Q: The target is an ArsR/SmtB family transcription factor from Paenibacillus: MRTLFHPKIEDIQLTMVFHALSDPTRLDMVRGMLLDPLFNCSARYPNIPKSTRSHHLRILRESGLVLVEPVGTSQSVSIRREELDSRFPGLLDTITNTINPI

The starting minibinder is: MSEEEKEIKALLEGAKAVIKAMKEKAKEVKDEEKKKHIEAIIQIMENFVKAMEANGNVKVEDVREFLEAVIPFLDSLDDN

Folding the sequences together gives this model.
């Protein structure tokens, strides 16, 4: 099995990024990953079914916002911060600073 | 002002106009949780416009892609 697809930084489309952020759960996931380097999706969203969490993470991964890597039977998730800060300066800061944190 | 700088300014003004229309449509959303999420996205888009205005190295193609991202979002607000 090959590694999961992640778009190259130069191929990231803002239309895909904003589509990924348009869901309230995905926006909360992205903000959680930005604020907590030890983010754990199952621990943060115990009431969301695993298949639904996986669907959200796939959308975030394919948008270019999130790096998802298999770790045993689990997944490591993180924001592609350095690449996104270089490609779209200021974008991640706007997401962190939304007026409705929790 | 260079031709590229003029085009970037025009695209950003277009994006601001779309964002303003989104704010007006968001006032019509009755579901308070949905409204809060829409307003959070609008705030992100508005603040990213400000970030691009402050960035001396923004590329016209990126500003075009941003405008292309905001237009479909505005259209989706009609579907509730």
């Amino acid at each position: 099995m090959r590694t999961l697809f992640h778009p190259k930084i130069e191929d990231i489309q803002l239309t895909m990024v904003f589509h990924a952020l348009s869901d309230p759960t995905r926006l909360d996931m992205v903000r959680g990953m930005l604020l907590d380097p030890l983010f754990n999706c199952s621990a943060r969203y115990p009431n969301i079914p695993k298949s639904t969490r996986s669907h959200h993470l796939r959308i975030l991964r394919e948008s270019g916002l999130v790096l998802v890597e298999p770790v045993g039977t689990s997944q490591s998730v993180s924001i592609r911060r350095e690449e996104l800060d270089s490609r779209f300066p200021g974008l991640l800061d706007t997401i962190t600073n939304t007026i409705n944190p929790i | 002002m260079s031709e590229e700088e003029k085009e970037i300014k025009a695209l950003l003004e277009g994006a601001k106009a779309v964002i303003k229309a989104m704010k007006e449509k968001a006032k019509e959303v009755k579901d308070e949780e949905k409204k809060k999420h829409i307003e959070a996205i609008i705030q992100i888009m508005e603040n990213f416009v400000k970030a691009m205005e402050a960035n001396g190295n923004v590329k016209v193609e990126d500003v075009r892609e941003f405008l292309e991202a905001v237009i479909p979002f505005l259209d989706s607000l009609d579907d509730n």

A: All structures and binding changes here come from computational prediction, not from laboratory measurement.

Q: What happens when the binder gets K to H at position 36, I to L at 44 and E to H at 65?

A: Computed binding drops sharply. In helix 2, L44 keeps target F18, T94 and I95 but loses T98, while in helix 3, H65 only grazes target L14. These losses may outweigh H36's new packing against target N100 and I102.

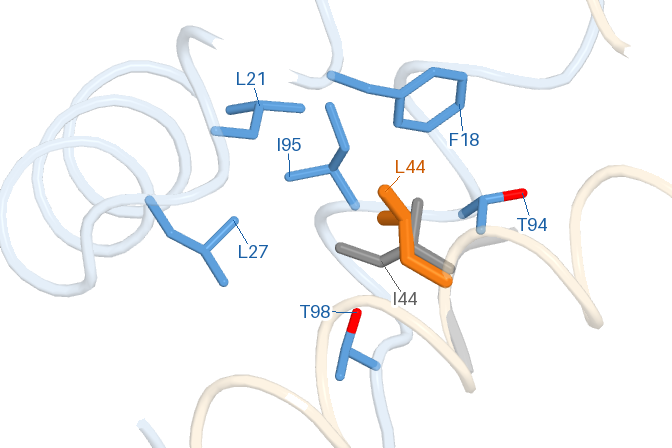
I to L at position 44, old side chain gray and new orange, with target residues including F18, I95 and T98 in blue. In every panel, a dashed line is a polar contact in that particular model; the text goes by what most predictions agree on, which may be fewer bonds.

Q: And I to L at position 41, N to W at 55 and A to M at 69?

A: This mutant is a poorer predicted binder. The loop residue W55 gains target F88 and P89, L41 adds target S22, and M69 keeps alanine's partners. However, binder F48 and F73 lose target G90 and S22 respectively, so the added bulk may shift the fit.

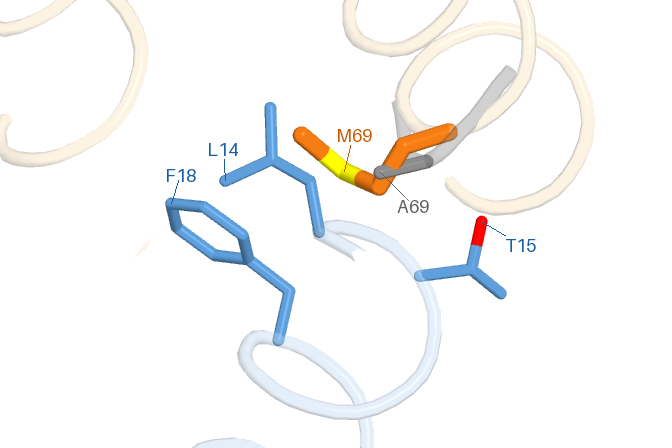
A to M at position 69, with target L14, T15 and F18.

Q: What about A to H at position 40, F to D at 48 and A to V at 69?

A: A large predicted loss follows, with no reliable placement of the binder. F48, in helix 2, normally rests on target L14, G90 and L91, a nonpolar patch that probably suits a charged aspartate badly.

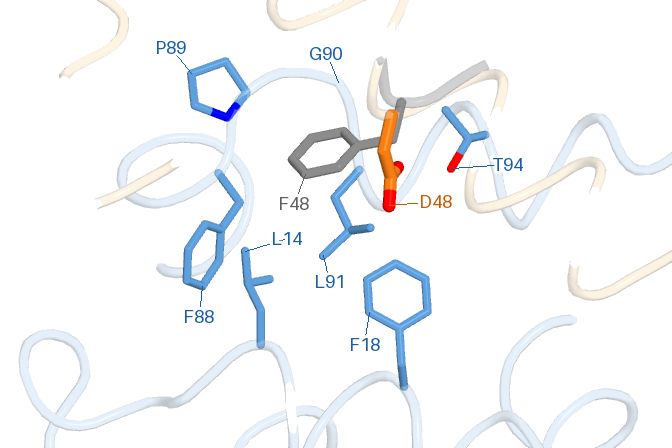
F to D at position 48, overlaid on the incumbent's pose, with target L14, G90 and L91.

Q: How about K to L at position 36, M to P at 45 and E to Q at 68?

A: They are expected to hurt badly. L36 reaches target P101, but binder positions 44 and 45 both lose target F18, and I41 leaves target L21. Proline lacks a backbone hydrogen-bond donor and may distort helix 2.

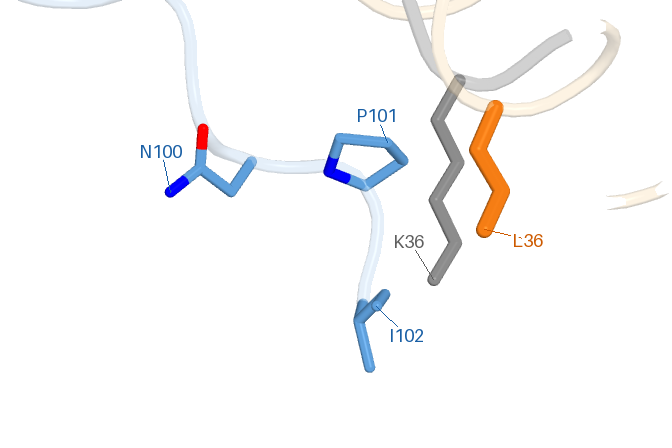
K to L at position 36, with target N100, P101 and I102.

Q: And G to A at position 14, I to V at 41 and N to K at 57?

A: Computed binding goes down. The shorter V41 only brushes target L21, where isoleucine sits snugly. Binder positions 14 and 57 make no lasting target contact but could affect the fold, so the cause is uncertain.

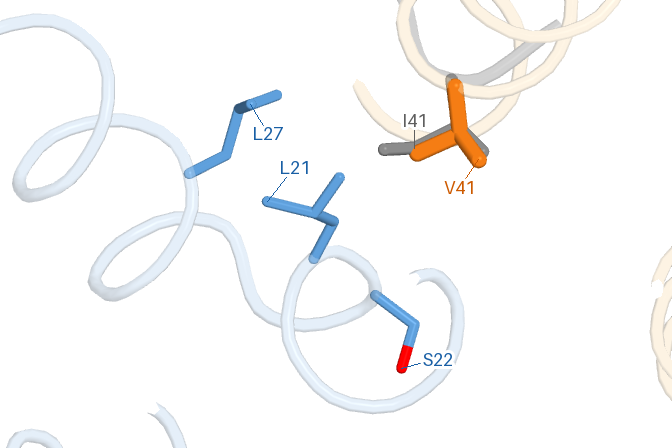
I to V at position 41, with target L21, S22 and L27.

Q: What do F to V at position 48, F to Y at 66 and A to T at 69 do?

A: They make a far poorer predicted binder, whose placement is uncertain. Valine may be too small for F48's patch, and the other edits put hydroxyl groups where binder F66 and A69 meet the nonpolar ring of target F18.

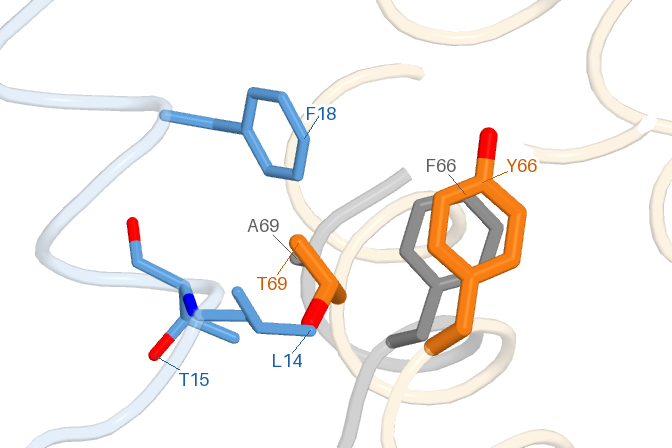
A to T at position 69 and F to Y at 66, with target L14, T15 and F18.

Q: What comes of H to M at position 37, E to Q at 65 and A to S at 69?

A: Predicted binding is about unchanged, so the starting design remains the incumbent. M37 adds target S22 and D23, Q65 hydrogen-bonds to target L14's backbone, and S69 also reaches that leucine. Contacts lost elsewhere with target F18 and S22 may offset this.

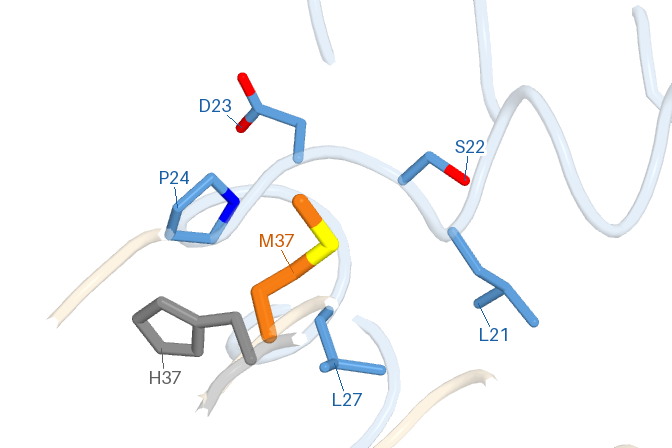
H to M at position 37, with target S22, D23 and P24.

Q: And N to L at position 47, F to W at 48 and E to V at 68?

A: The predicted loss is large. L47 still meets target T94, and W48 adds target F88 and P89, so these contacts don't explain it. The bigger ring may displace the binder, since I44 loses target F18 and F73 loses target S22.

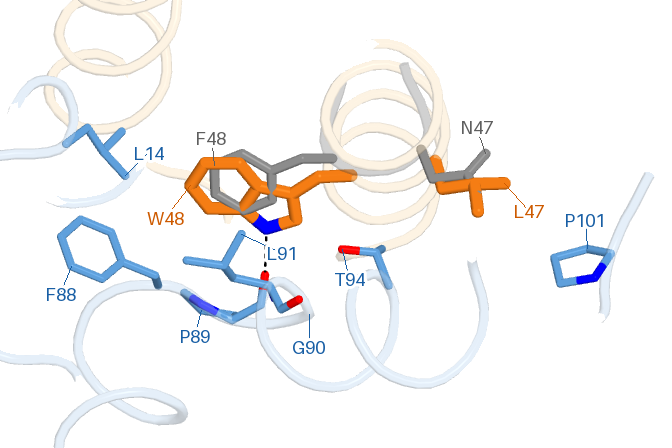
F to W at position 48 and N to L at 47, with target F88, P89, L91 and T94.

Q: How do H to L at position 37, Q to M at 43 and E to W at 65 fare?

A: Computed binding falls steeply, although L37 adds target S22 and D23, and M43 reaches target T98. W65 trades target L14 for R87, and leaving that leucine may be part of the cost.

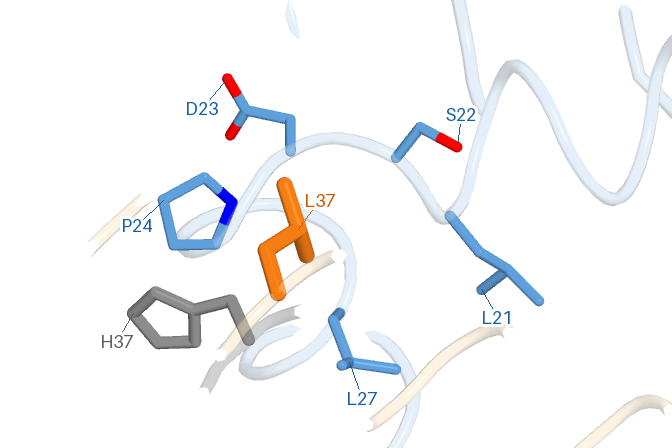
H to L at position 37, with target S22, D23 and P24.

Q: What about Q to L at position 43, F to K at 48 and D to G at 62?

A: These edits are expected to hurt greatly, and no dependable complex emerges. Lysine brings a charge to the nonpolar patch around target L91, a plausible cause. Glycine also removes binder D62's salt bridge to target R87, though that need not matter.

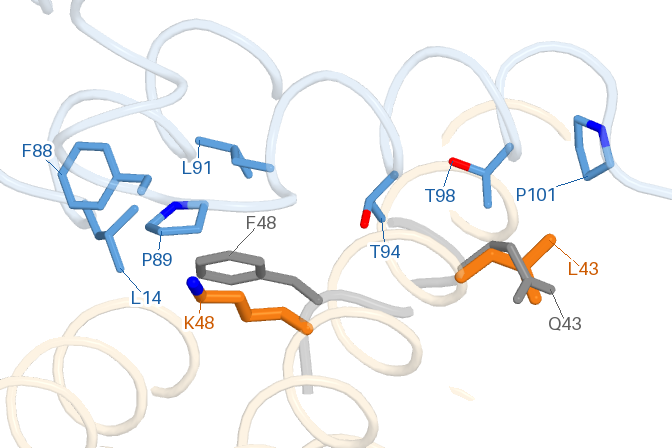
F to K at position 48 and Q to L at 43, with target L14, L91 and T98.

Q: And I to N at position 41, F to V at 48 and A to Y at 69?

A: This is a much poorer predicted binder, with its docking unresolved. Polar asparagine probably suits target L21 badly, valine removes an aromatic ring, and tyrosine may crowd target T15 and F18, where alanine fits.

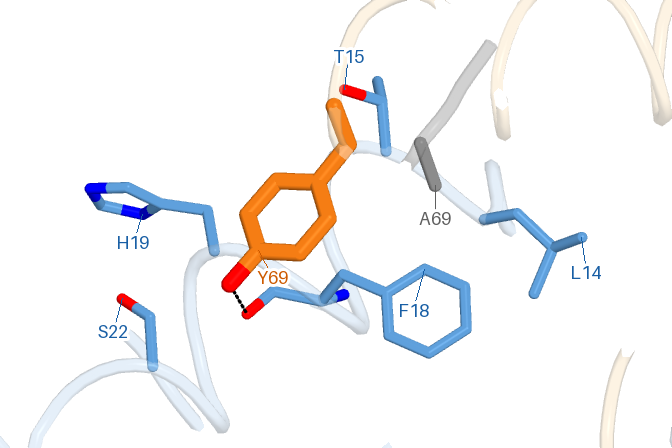
A to Y at position 69, with target T15, F18 and H19.

Q: What follows from I to V at position 44, F to M at 48 and D to E at 62?

A: A predicted loss. V44 gains target L91 but gives up F18, I95 and T98, and E62 no longer pairs with target R87. Flexible M48 adds target F18 and F88, apparently without making up the difference.

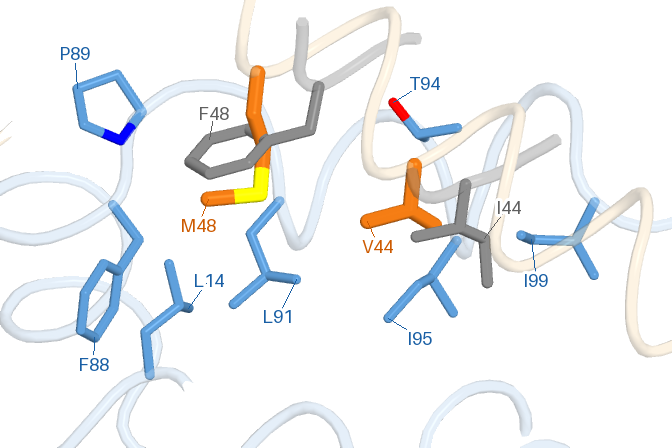
F to M at position 48 and I to V at 44, with target F88, L91, T94 and I95.

Q: How about M to A at position 22, A to L at 40 and P to A at 72?

A: Computed binding goes up, and this mutant becomes the incumbent. In helix 2, L40 settles against target L27 and T98, which alanine hardly reaches, so it probably fills a gap. Binder H37 and N47 gain hydrogen bonds to target L21's backbone and T98 respectively. Neither A22 nor A72 holds a target contact here, though removing proline may steady helix 3.

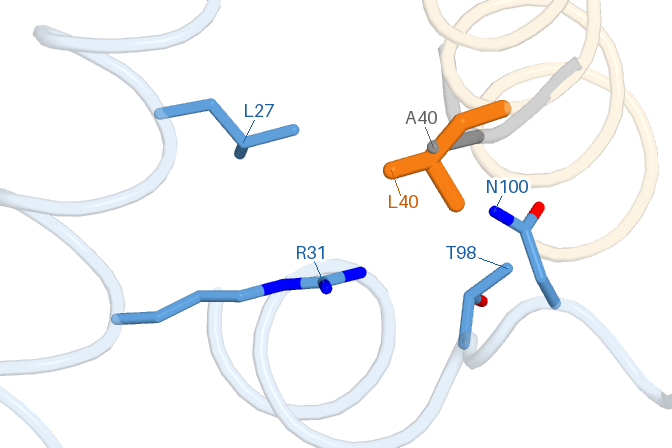
A to L at position 40, with target L27 and T98.

Q: On that design, what about F to Y at position 48, D to G at 62 and E to D at 68?

A: They bring a predicted gain, and all three carry into the new incumbent. Y48 keeps target G90 and L91 and adds T94, suggesting that tyrosine preserves the ring's fit while extending its reach. G62 gives up the salt bridge to target R87, which seems dispensable at this position, and D68 still only grazes target T15. Binder I44 also regains target F18.

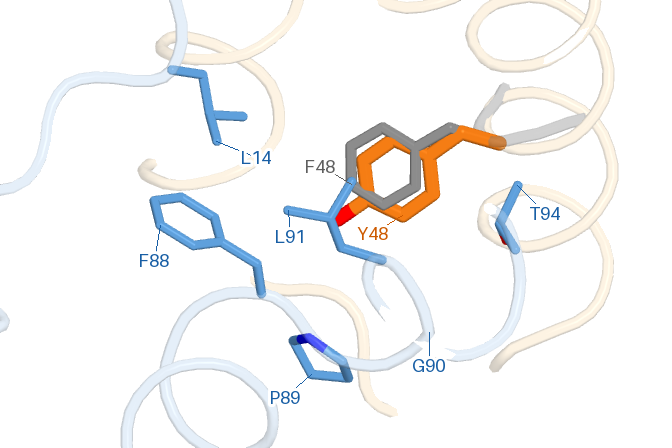
F to Y at position 48, with target G90, L91 and T94.

Q: And Q to A at position 43, M to Q at 45 and Y to I at 48?

A: Computed binding plunges, leaving no trustworthy pose. The edits remove side chains that rest on target T98, on F18, and on G90, L91 and T94. Losing the ring and putting a polar amide near target F18 may both contribute.

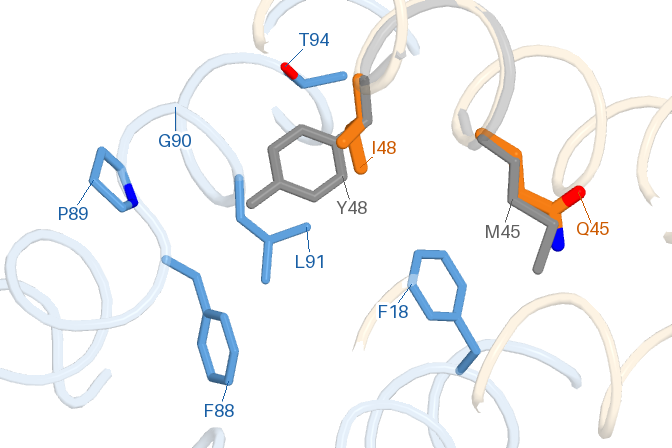
Y to I at position 48 and M to Q at 45, overlaid on the incumbent's pose, with target F18, L91 and T94.

Q: What happens with N to D at position 47, Y to R at 48 and K to L at 59?

A: The mutant is a far poorer predicted binder and cannot be placed reliably. Arginine probably mismatches tyrosine's largely nonpolar patch, and aspartate may upset N47's hydrogen bond to target T98. The original K59, in a loop, only skims target S86.

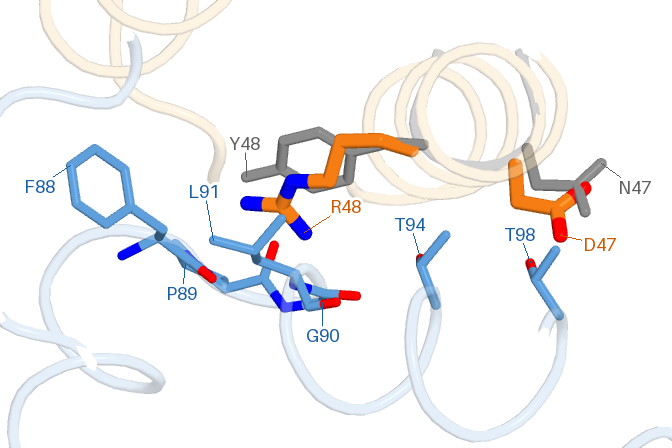
Y to R at position 48 and N to D at 47, overlaid on the incumbent's pose, with target L91, T94 and T98.

Q: And H to T at position 37, I to V at 41 and D to K at 79?

A: Predicted binding holds roughly level, so the incumbent stays. T37 keeps histidine's packing on target S22, D23, P24 and L27 but loses its hydrogen bond to target L21's backbone. V41 retains that leucine and trades target S22 for F18, so valine seems tolerable here. K79 has no lasting target contact.

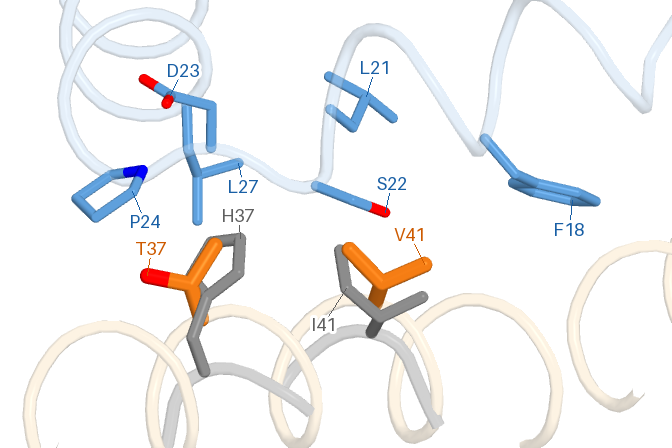
H to T at position 37 and I to V at 41, with target F18, L21, P24 and L27.

Q: Which design is best overall?

A: The incumbent, a far better predicted binder than the start, carries A22, L40, Y48, G62, D68 and A72: MSEEEKEIKALLEGAKAVIKAAKEKAKEVKDEEKKKHIELIIQIMENYVKAMEANGNVKVEGVREFLDAVIAFLDSLDDN

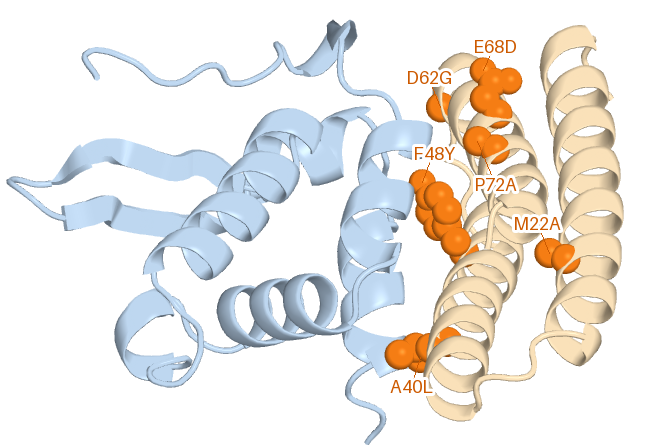
The final complex, target pale blue and binder pale orange, with side chains that differ from the start as orange spheres.

Q: What does this target want from a binder?

A: The predictions favor a mostly nonpolar face on helices 2 and 3, though the edits come in groups, so each preference is an inference. Position 48 does best with tyrosine or phenylalanine against target G90 and L91. Leucine suits position 40, beside target L27 and I99, and isoleucine at 41 covers target L21. Binder I44, M45, F66 and a small residue at 69 gather around target F18.

Polar contacts complete the modelled interface. Binder N47 hydrogen-bonds to target T98, binder E61 and E65 pair with target R87, and position 37, near target P24, tolerates some variety.

The predictions disfavor charged, aliphatic or oversized side chains at 48, proline or glutamine at 45, leucine or valine at 44, and bulky replacements at 65 or 69.